Student: The target is small ribosomal subunit protein uS10: MAGQKIRIRLKSYDHEVIDQSAKKIVETVTNAGATVVGPVPLPTEKNVFCVIRSPHKYKDSREHFEMRTHKRLIDIVDPTPKAVDSLMHIDLPADVNIEIKL

The starting minibinder is: GDDDEEDLSEEELEERRARFQLDLAILGLLIMMLRKKMRRKGADREELREIRETIEKLMRRMDRRFPHIGSKKLDRKRREAERLFREMDAQ

Structure prediction before any mutation:
Amino acid sequence: MAGQKIRIRLKSYDHEVIDQSAKKIVETVTNAGATVVGPVPLPTEKNVFCVIRSPHKYKDSREHFEMRTHKRLIDIVDPTPKAVDSLMHIDLPADVNIEIKL
Amino acid sequence: GDDDEEDLSEEELEERRARFQLDLAILGLLIMMLRKKMRRKGADREELREIRETIEKLMRRMDRRFPHIGSKKLDRKRREAERLFREMDAQ
Repeated sequence: MAGQKIRIRLKSYDHEVIDQSAKKIVETVTNAGATVVGPVPLPTEKNVFCVIRSPHKYKDSREHFEMRTHKRLIDIVDPTPKAVDSLMHIDLPADVNIEIKL
Repeated sequence: GDDDEEDLSEEELEERRARFQLDLAILGLLIMMLRKKMRRKGADREELREIRETIEKLMRRMDRRFPHIGSKKLDRKRREAERLFREMDAQ
């Protein structure tokens, strides 16, 4: 048990959804008796798309569309089997991508 | 006994049991994540492969750490993982 850490990384385009999901994870794991570090916001990733309308044969204005990927890091320190089982029962929205690293 | 668990302290036995239960729980979580992501439309094959590799590494670690533990729960989880791997290979 000593020295084990579970690192959870969340990604979402929706900052409200990711904060709600991070809160749910932290509460669930804390209620199961594990120690949590975070949620820590990681740098937001921006992807900018330049879209050109296809006007016939003259210069056109460009429009920029921005997509932001919000990221949160949560570390579970010295997790217990109960805490991990609690994570299994969390139902996160499809809008949130979760990665778990050991 | 004749193996490495002879006369372990109460703390050592509890720690060994806790480590096994933790690895077992983590294995269950990873299997559930793999199954769930495989059901999504447009599943990312690289993501699925990375989860599979993590499961395989964890199972090998458990075999090394706990070579003589018989566990029905572990056997069930191994069978489920192998089933999912076969489904991935059949694509």

Tutor: All structures and effects on binding here are computed predictions, not measurements.

Student: What do Ala25→Glu and Gly28→Gln do in the binder's first helix?

Tutor: The modelled interface deteriorates. Ala25 lies against target Pro81 and Val84, and Gly28 grazes Met88, but the variant cannot be placed reliably. Glutamate may be repelled by nearby target Asp85, though neither substitution is isolated. The starting design remains the reference.

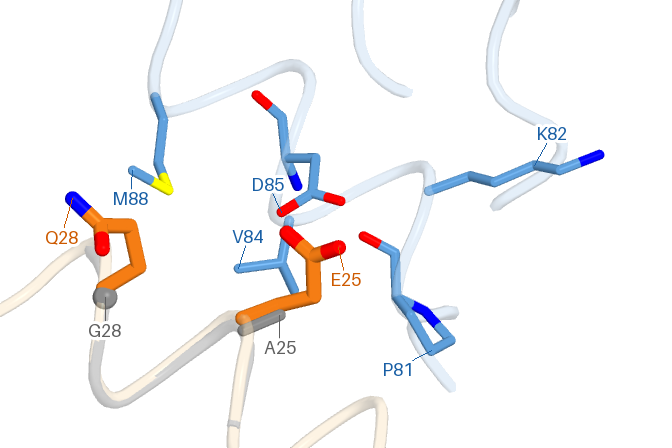
Ala25→Glu and Gly28→Gln on the earlier pose near target Pro81, Asp85 and Met88, with old side chains gray, new ones orange and target residues blue. Dashes in these pictures mark polar contacts in a single prediction; the text follows the consensus of the predictions, so the two can differ.

Student: What about Arg19→Trp, Leu22→Phe and Leu29→Lys, in the same helix?

Tutor: They are predicted to impair binding, and the pose becomes uncertain. In the reference, Arg19 skims target Met1 and Ala2, Leu22 meets Gln4, Pro79 and Thr80, and Leu29 nestles among Val84, Leu87, Met88 and Ile100. Burying lysine in that hydrophobic patch is plausibly costly.

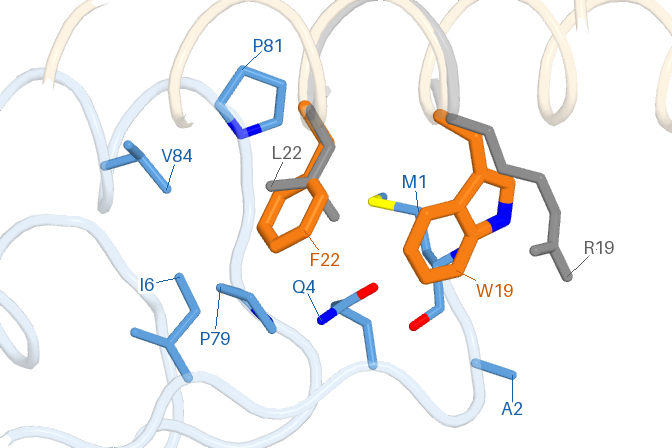
Leu22→Phe and Arg19→Trp on the earlier pose, near target Met1, Gln4 and Pro79.

Student: And Ala18→Val, Leu22→Gln and Leu29→Tyr?

Tutor: That ranks worse, again without a dependable pose. Ala18, also in the first helix, normally touches target Met1. Glutamine may weaken Leu22's packing, and tyrosine may crowd Leu29's patch, but their effects are inseparable.

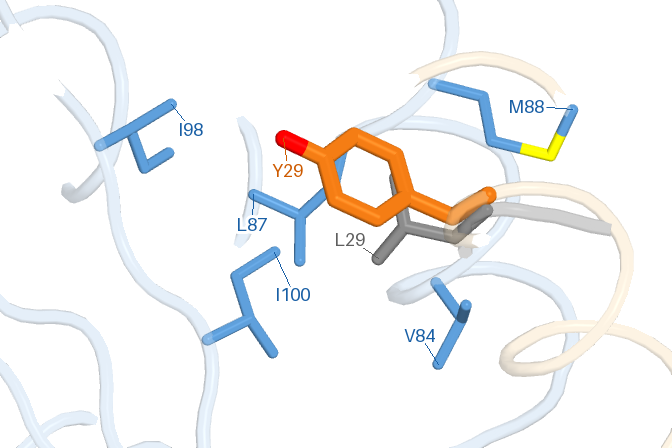
Leu29→Tyr on the earlier pose, among target Val84, Leu87, Met88 and Ile100.

Student: How does Gly28→Met fare alone?

Tutor: It is expected to reduce affinity. Glycine's faint contact with target Met88 gives way to an uncertain pose, so there may be little room for a long side chain.

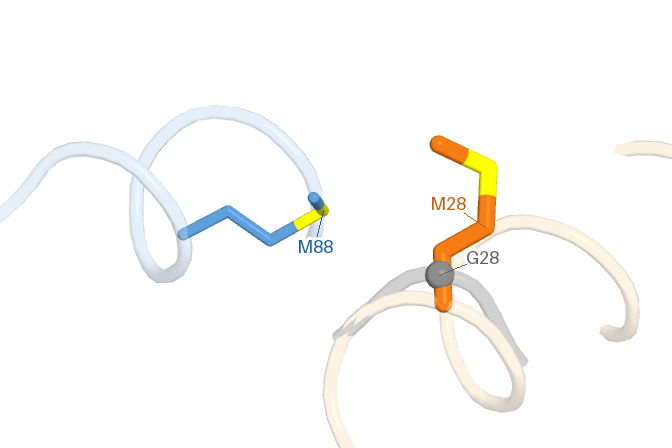
Gly28→Met beside target Met88.

Student: And Leu22→Met?

Tutor: It is predicted to be deleterious, with no trustworthy placement. Methionine is also hydrophobic, so leucine's branched shape may matter against target Gln4, Pro79 and Thr80.

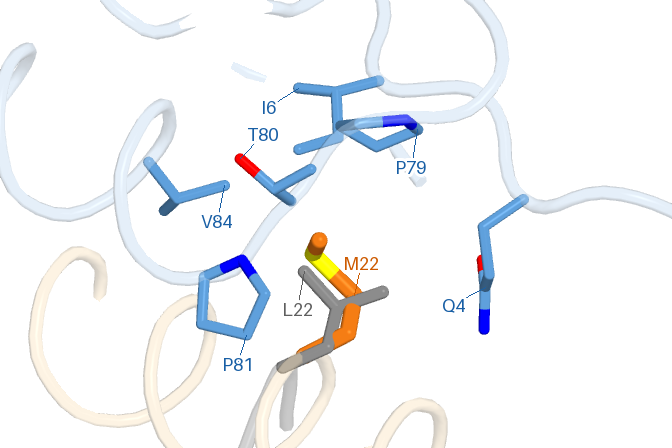
Leu22→Met near target Gln4, Pro79 and Thr80.

Student: What does Ala25→Arg do?

Tutor: The modelled interface improves. Arginine keeps alanine's contacts with target Pro81 and Val84 and adds a salt bridge to Asp85. Its long stem can cover the nonpolar residues while its positive tip reaches the acid. This becomes the reference.

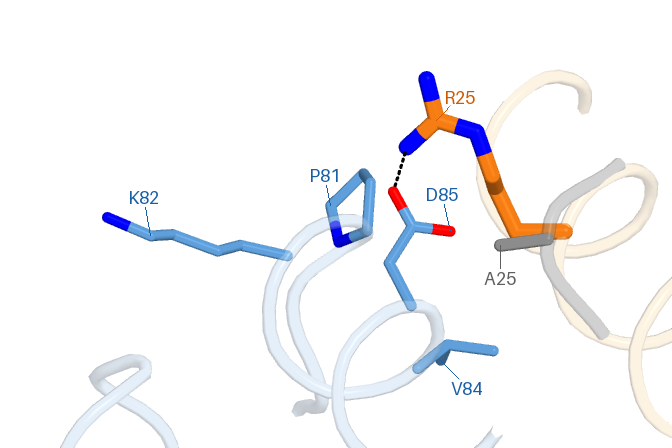
Ala25→Arg beside target Pro81, Val84 and Asp85.

Student: What about Arg19→Gln with Ile51→Tyr?

Tutor: Together they are expected to enhance affinity greatly, and both are kept. Gln19 rests more closely on target Ala2. In the second helix, Ile51 has no lasting target contact, whereas tyrosine lies against Glu99 and hydrogen-bonds to the backbone of Ile98 and Ile100. Reaching that strand is an attractive explanation, though tyrosine is not tested alone.

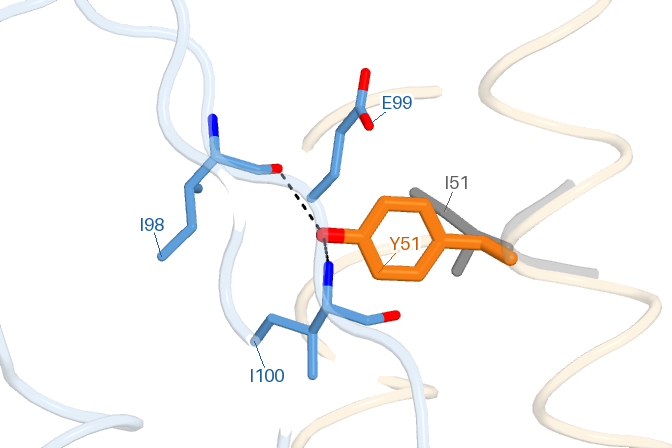
Ile51→Tyr beside target Ile98, Glu99 and Ile100.

Student: And Leu29→Phe, Glu47→Ala and Leu58→Ala?

Tutor: They rank far worse, leaving no reliable pose. In the second helix, alanines remove the side chains with which Glu47 hydrogen-bonds to target Asn97 and Leu58 touches Leu102. Phenylalanine may also overfill Leu29's patch.

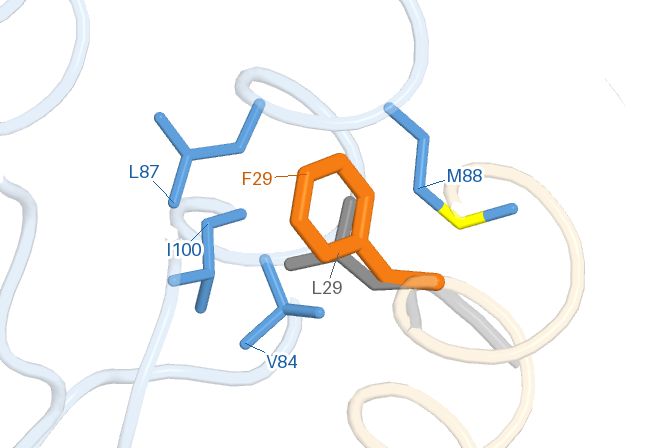
Leu29→Phe on the earlier pose, among target Val84, Leu87, Met88 and Ile100.

Student: What comes of Met32→Leu, Lys37→Gln and Glu47→Thr?

Tutor: This set is predicted to improve binding and becomes the reference. In the first helix, Leu32 preserves the contact with target Met88, and Gln37 keeps a hydrogen bond to Asn97 while losing one to Ile98's backbone. Thr47 gives up Asn97 but hydrogen-bonds to Glu99, which Glu47 faces with a like charge. Relieving that repulsion may help, although binder Asp44 now approaches Glu99. Binder Thr54 also gains target Lys101, while Leu22 loses Pro79.

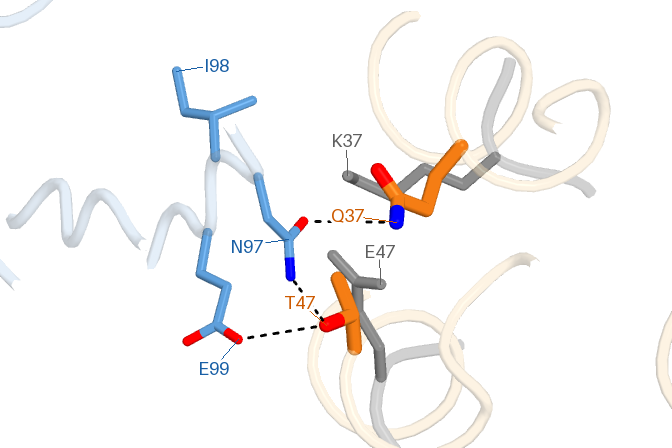
Glu47→Thr and Lys37→Gln beside target Asn97, Ile98 and Glu99.

Student: How about Asp23→Asn with Arg40→Lys?

Tutor: The modelled interface deteriorates sharply. Position 23, in the first helix, brushes target Gln4 either way, and Lys40, in the loop, retains arginine's hydrogen bonds to the backbone of Ala94 and Val96. The contacts don't explain the drop.

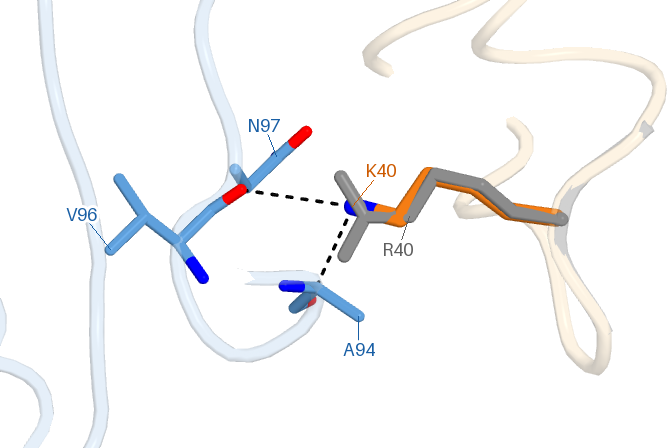
Arg40→Lys near target Ala94, Val96 and Asn97.

Student: And Glu15→Trp in the first helix?

Tutor: It ranks worse. Glutamate lies against target Met1, while tryptophan finds no stable partner. A new hydrogen bond from binder Asp23 to target Gln4 apparently does not compensate.

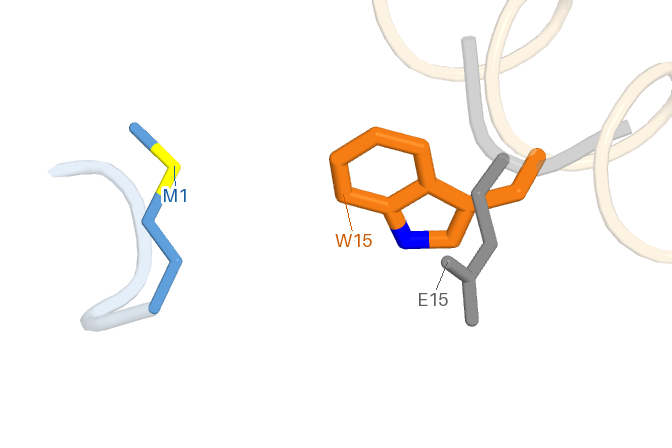
Glu15→Trp near target Met1.

Student: What does Asp23→Asn do alone?

Tutor: It is predicted to be strongly deleterious, so it could account for the earlier loss alongside Arg40→Lys. The light touch on target Gln4 is unchanged. The negative charge may matter, but the contacts don't show why.

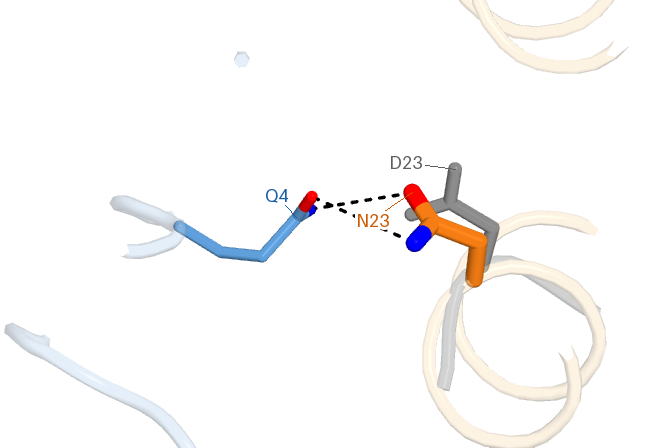
Asp23→Asn beside target Gln4.

Student: And Asp23→Asn with Ala43→Thr and Ile69→Leu?

Tutor: That is expected to reduce affinity greatly, and the pose is now doubtful. Ala43 and Ile69 sit in loops without steady target contacts, and changing them does not rescue Asn23.

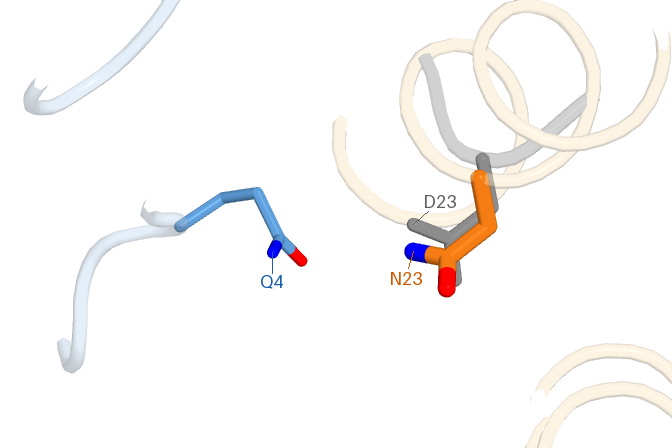
Asp23→Asn on the earlier pose, beside target Gln4.

Student: What about Arg40→Leu?

Tutor: It is predicted to be neutral, and the reference stays. Leucine loses the backbone hydrogen bonds to target Ala94 and Val96, and binder Gln37 loses its bond to Asn97. Those bonds seem dispensable, perhaps because water can replace them.

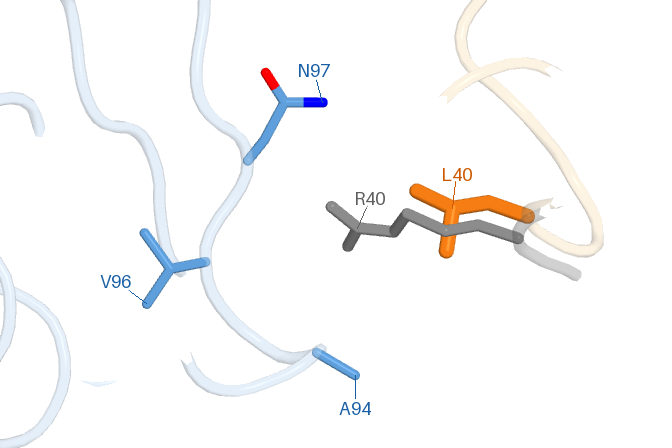
Arg40→Leu near target Ala94, Val96 and Asn97.

Student: How do Glu15→Asp, Asp23→Ser and Arg61→Lys fare?

Tutor: They rank far worse, and the binder sits differently. Asp15 loses target Met1 and Ser23 loses Gln4. In the second helix, Arg61's hydrogen bond to Gln4 gives way to lysine touching Met88. Losing Asp23 again fits the pattern, but any of these substitutions could contribute.

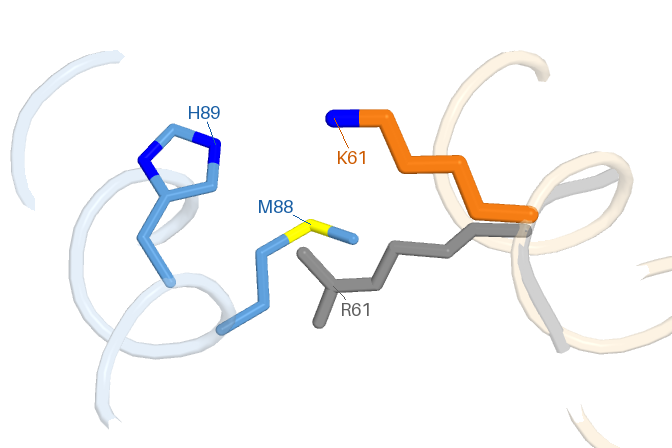
Arg61→Lys near target Met88 and His89, with the old binder laid onto the new pose.

Student: And Met33→Phe with Lys41→Gly?

Tutor: The modelled interface is about as good as before, so neither is kept. In the first helix, phenylalanine extends methionine's contact with target Ile100 to Ile98, and binder Gln37 regains its bond to Ile98's backbone. Loop position 41 has no steady target contact either way. Extra contacts bring no net gain here.

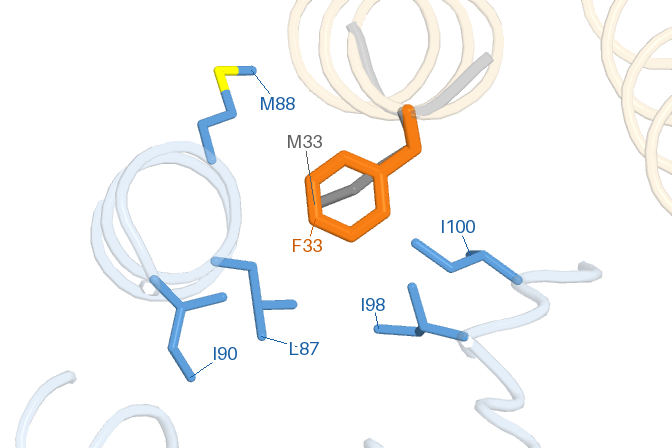
Met33→Phe among target Leu87, Ile98 and Ile100.

Student: What does Thr54→Leu do in the second helix?

Tutor: It is predicted to impair binding. Threonine rests against target Lys101 and Leu102, whereas leucine meets Pro81 and Asp85 in a different pose. The larger side chain may not fit the original arrangement.

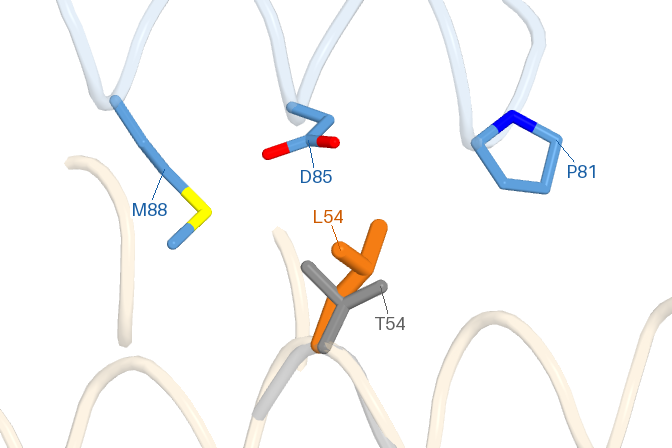
Thr54→Leu near target Pro81, Asp85 and Met88, with the old binder laid onto the new pose.

Student: And Met33→Phe with Glu50→Ser?

Tutor: The pair is expected to enhance affinity and becomes the reference. Phe33 again covers target Ile98 and Ile100. In the second helix, Glu50 touches Lys101 but sits near Glu99's like charge, whereas serine hydrogen-bonds to Glu99. Binder Asp44 no longer crowds Glu99, Thr47 loses its bond there, and Gln19 gains target Met1. Since the earlier Phe33 pairing is neutral, charge relief is a plausible cause, though serine is not isolated.

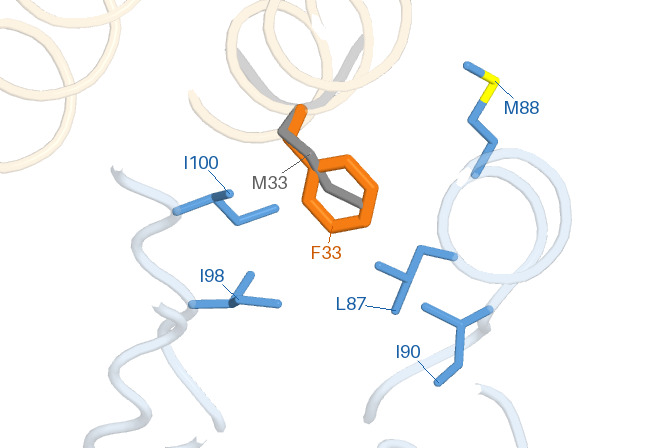
Met33→Phe near target Met88, Ile98 and Ile100.

Student: What about Leu29→Lys with Phe33→Leu?

Tutor: The modelled interface deteriorates severely, and no credible pose emerges. Lysine would bring charge into the hydrophobic patch around target Val84 and Leu87, while leucine offers Ile98 and Ile100 less surface.

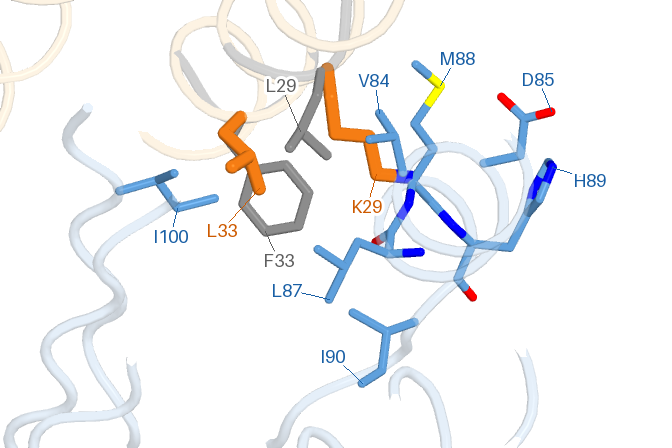
Leu29→Lys and Phe33→Leu on the earlier pose, near target Val84, Leu87, Met88 and Ile100.

Student: Which design is best overall?

Tutor: The one carrying Arg19→Gln, Ala25→Arg, Met32→Leu, Met33→Phe, Lys37→Gln, Glu47→Thr, Glu50→Ser and Ile51→Tyr. It ranks far better than the start, with a confidently predicted interface: GDDDEEDLSEEELEERRAQFQLDLRILGLLILFLRKQMRRKGADRETLRSYRETIEKLMRRMDRRFPHIGSKKLDRKRREAERLFREMDAQ

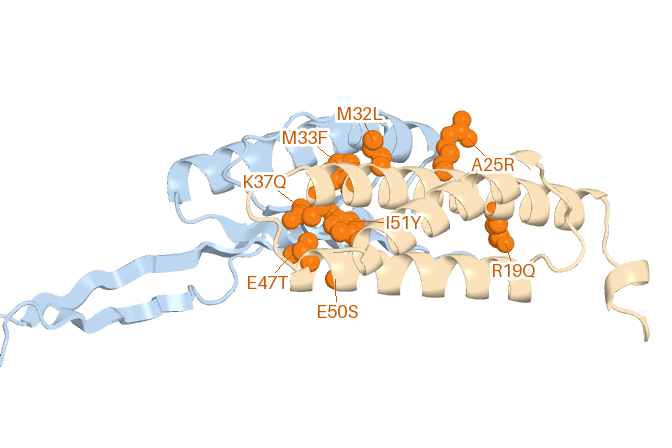
The final complex, with the target pale blue, the binder pale orange and side chains that differ from the start as orange spheres.

Student: What does this target want from a binder?

Tutor: The predictions favor a hydrophobic face on the first helix, with Leu22, Ile26, Leu29, Leu32 and Phe33 covering target Pro81, Val84, Leu87, Met88, Ile98, Ile100 and Leu102. Beside it, they favor Arg25 pairing with target Asp85. Along the target's strand, they favor Tyr51 reaching the backbone, and small, uncharged polar residues at binder positions 47 and 50 near Glu99, although these all arrive with other substitutions.

They disfavor replacing binder Asp23, swapping Leu22 for methionine, and adding bulk at Glu15, Gly28 or Thr54. Every round putting a charged or aromatic residue at position 29 also ranks worse, always alongside other changes, so leucine is the safer choice there.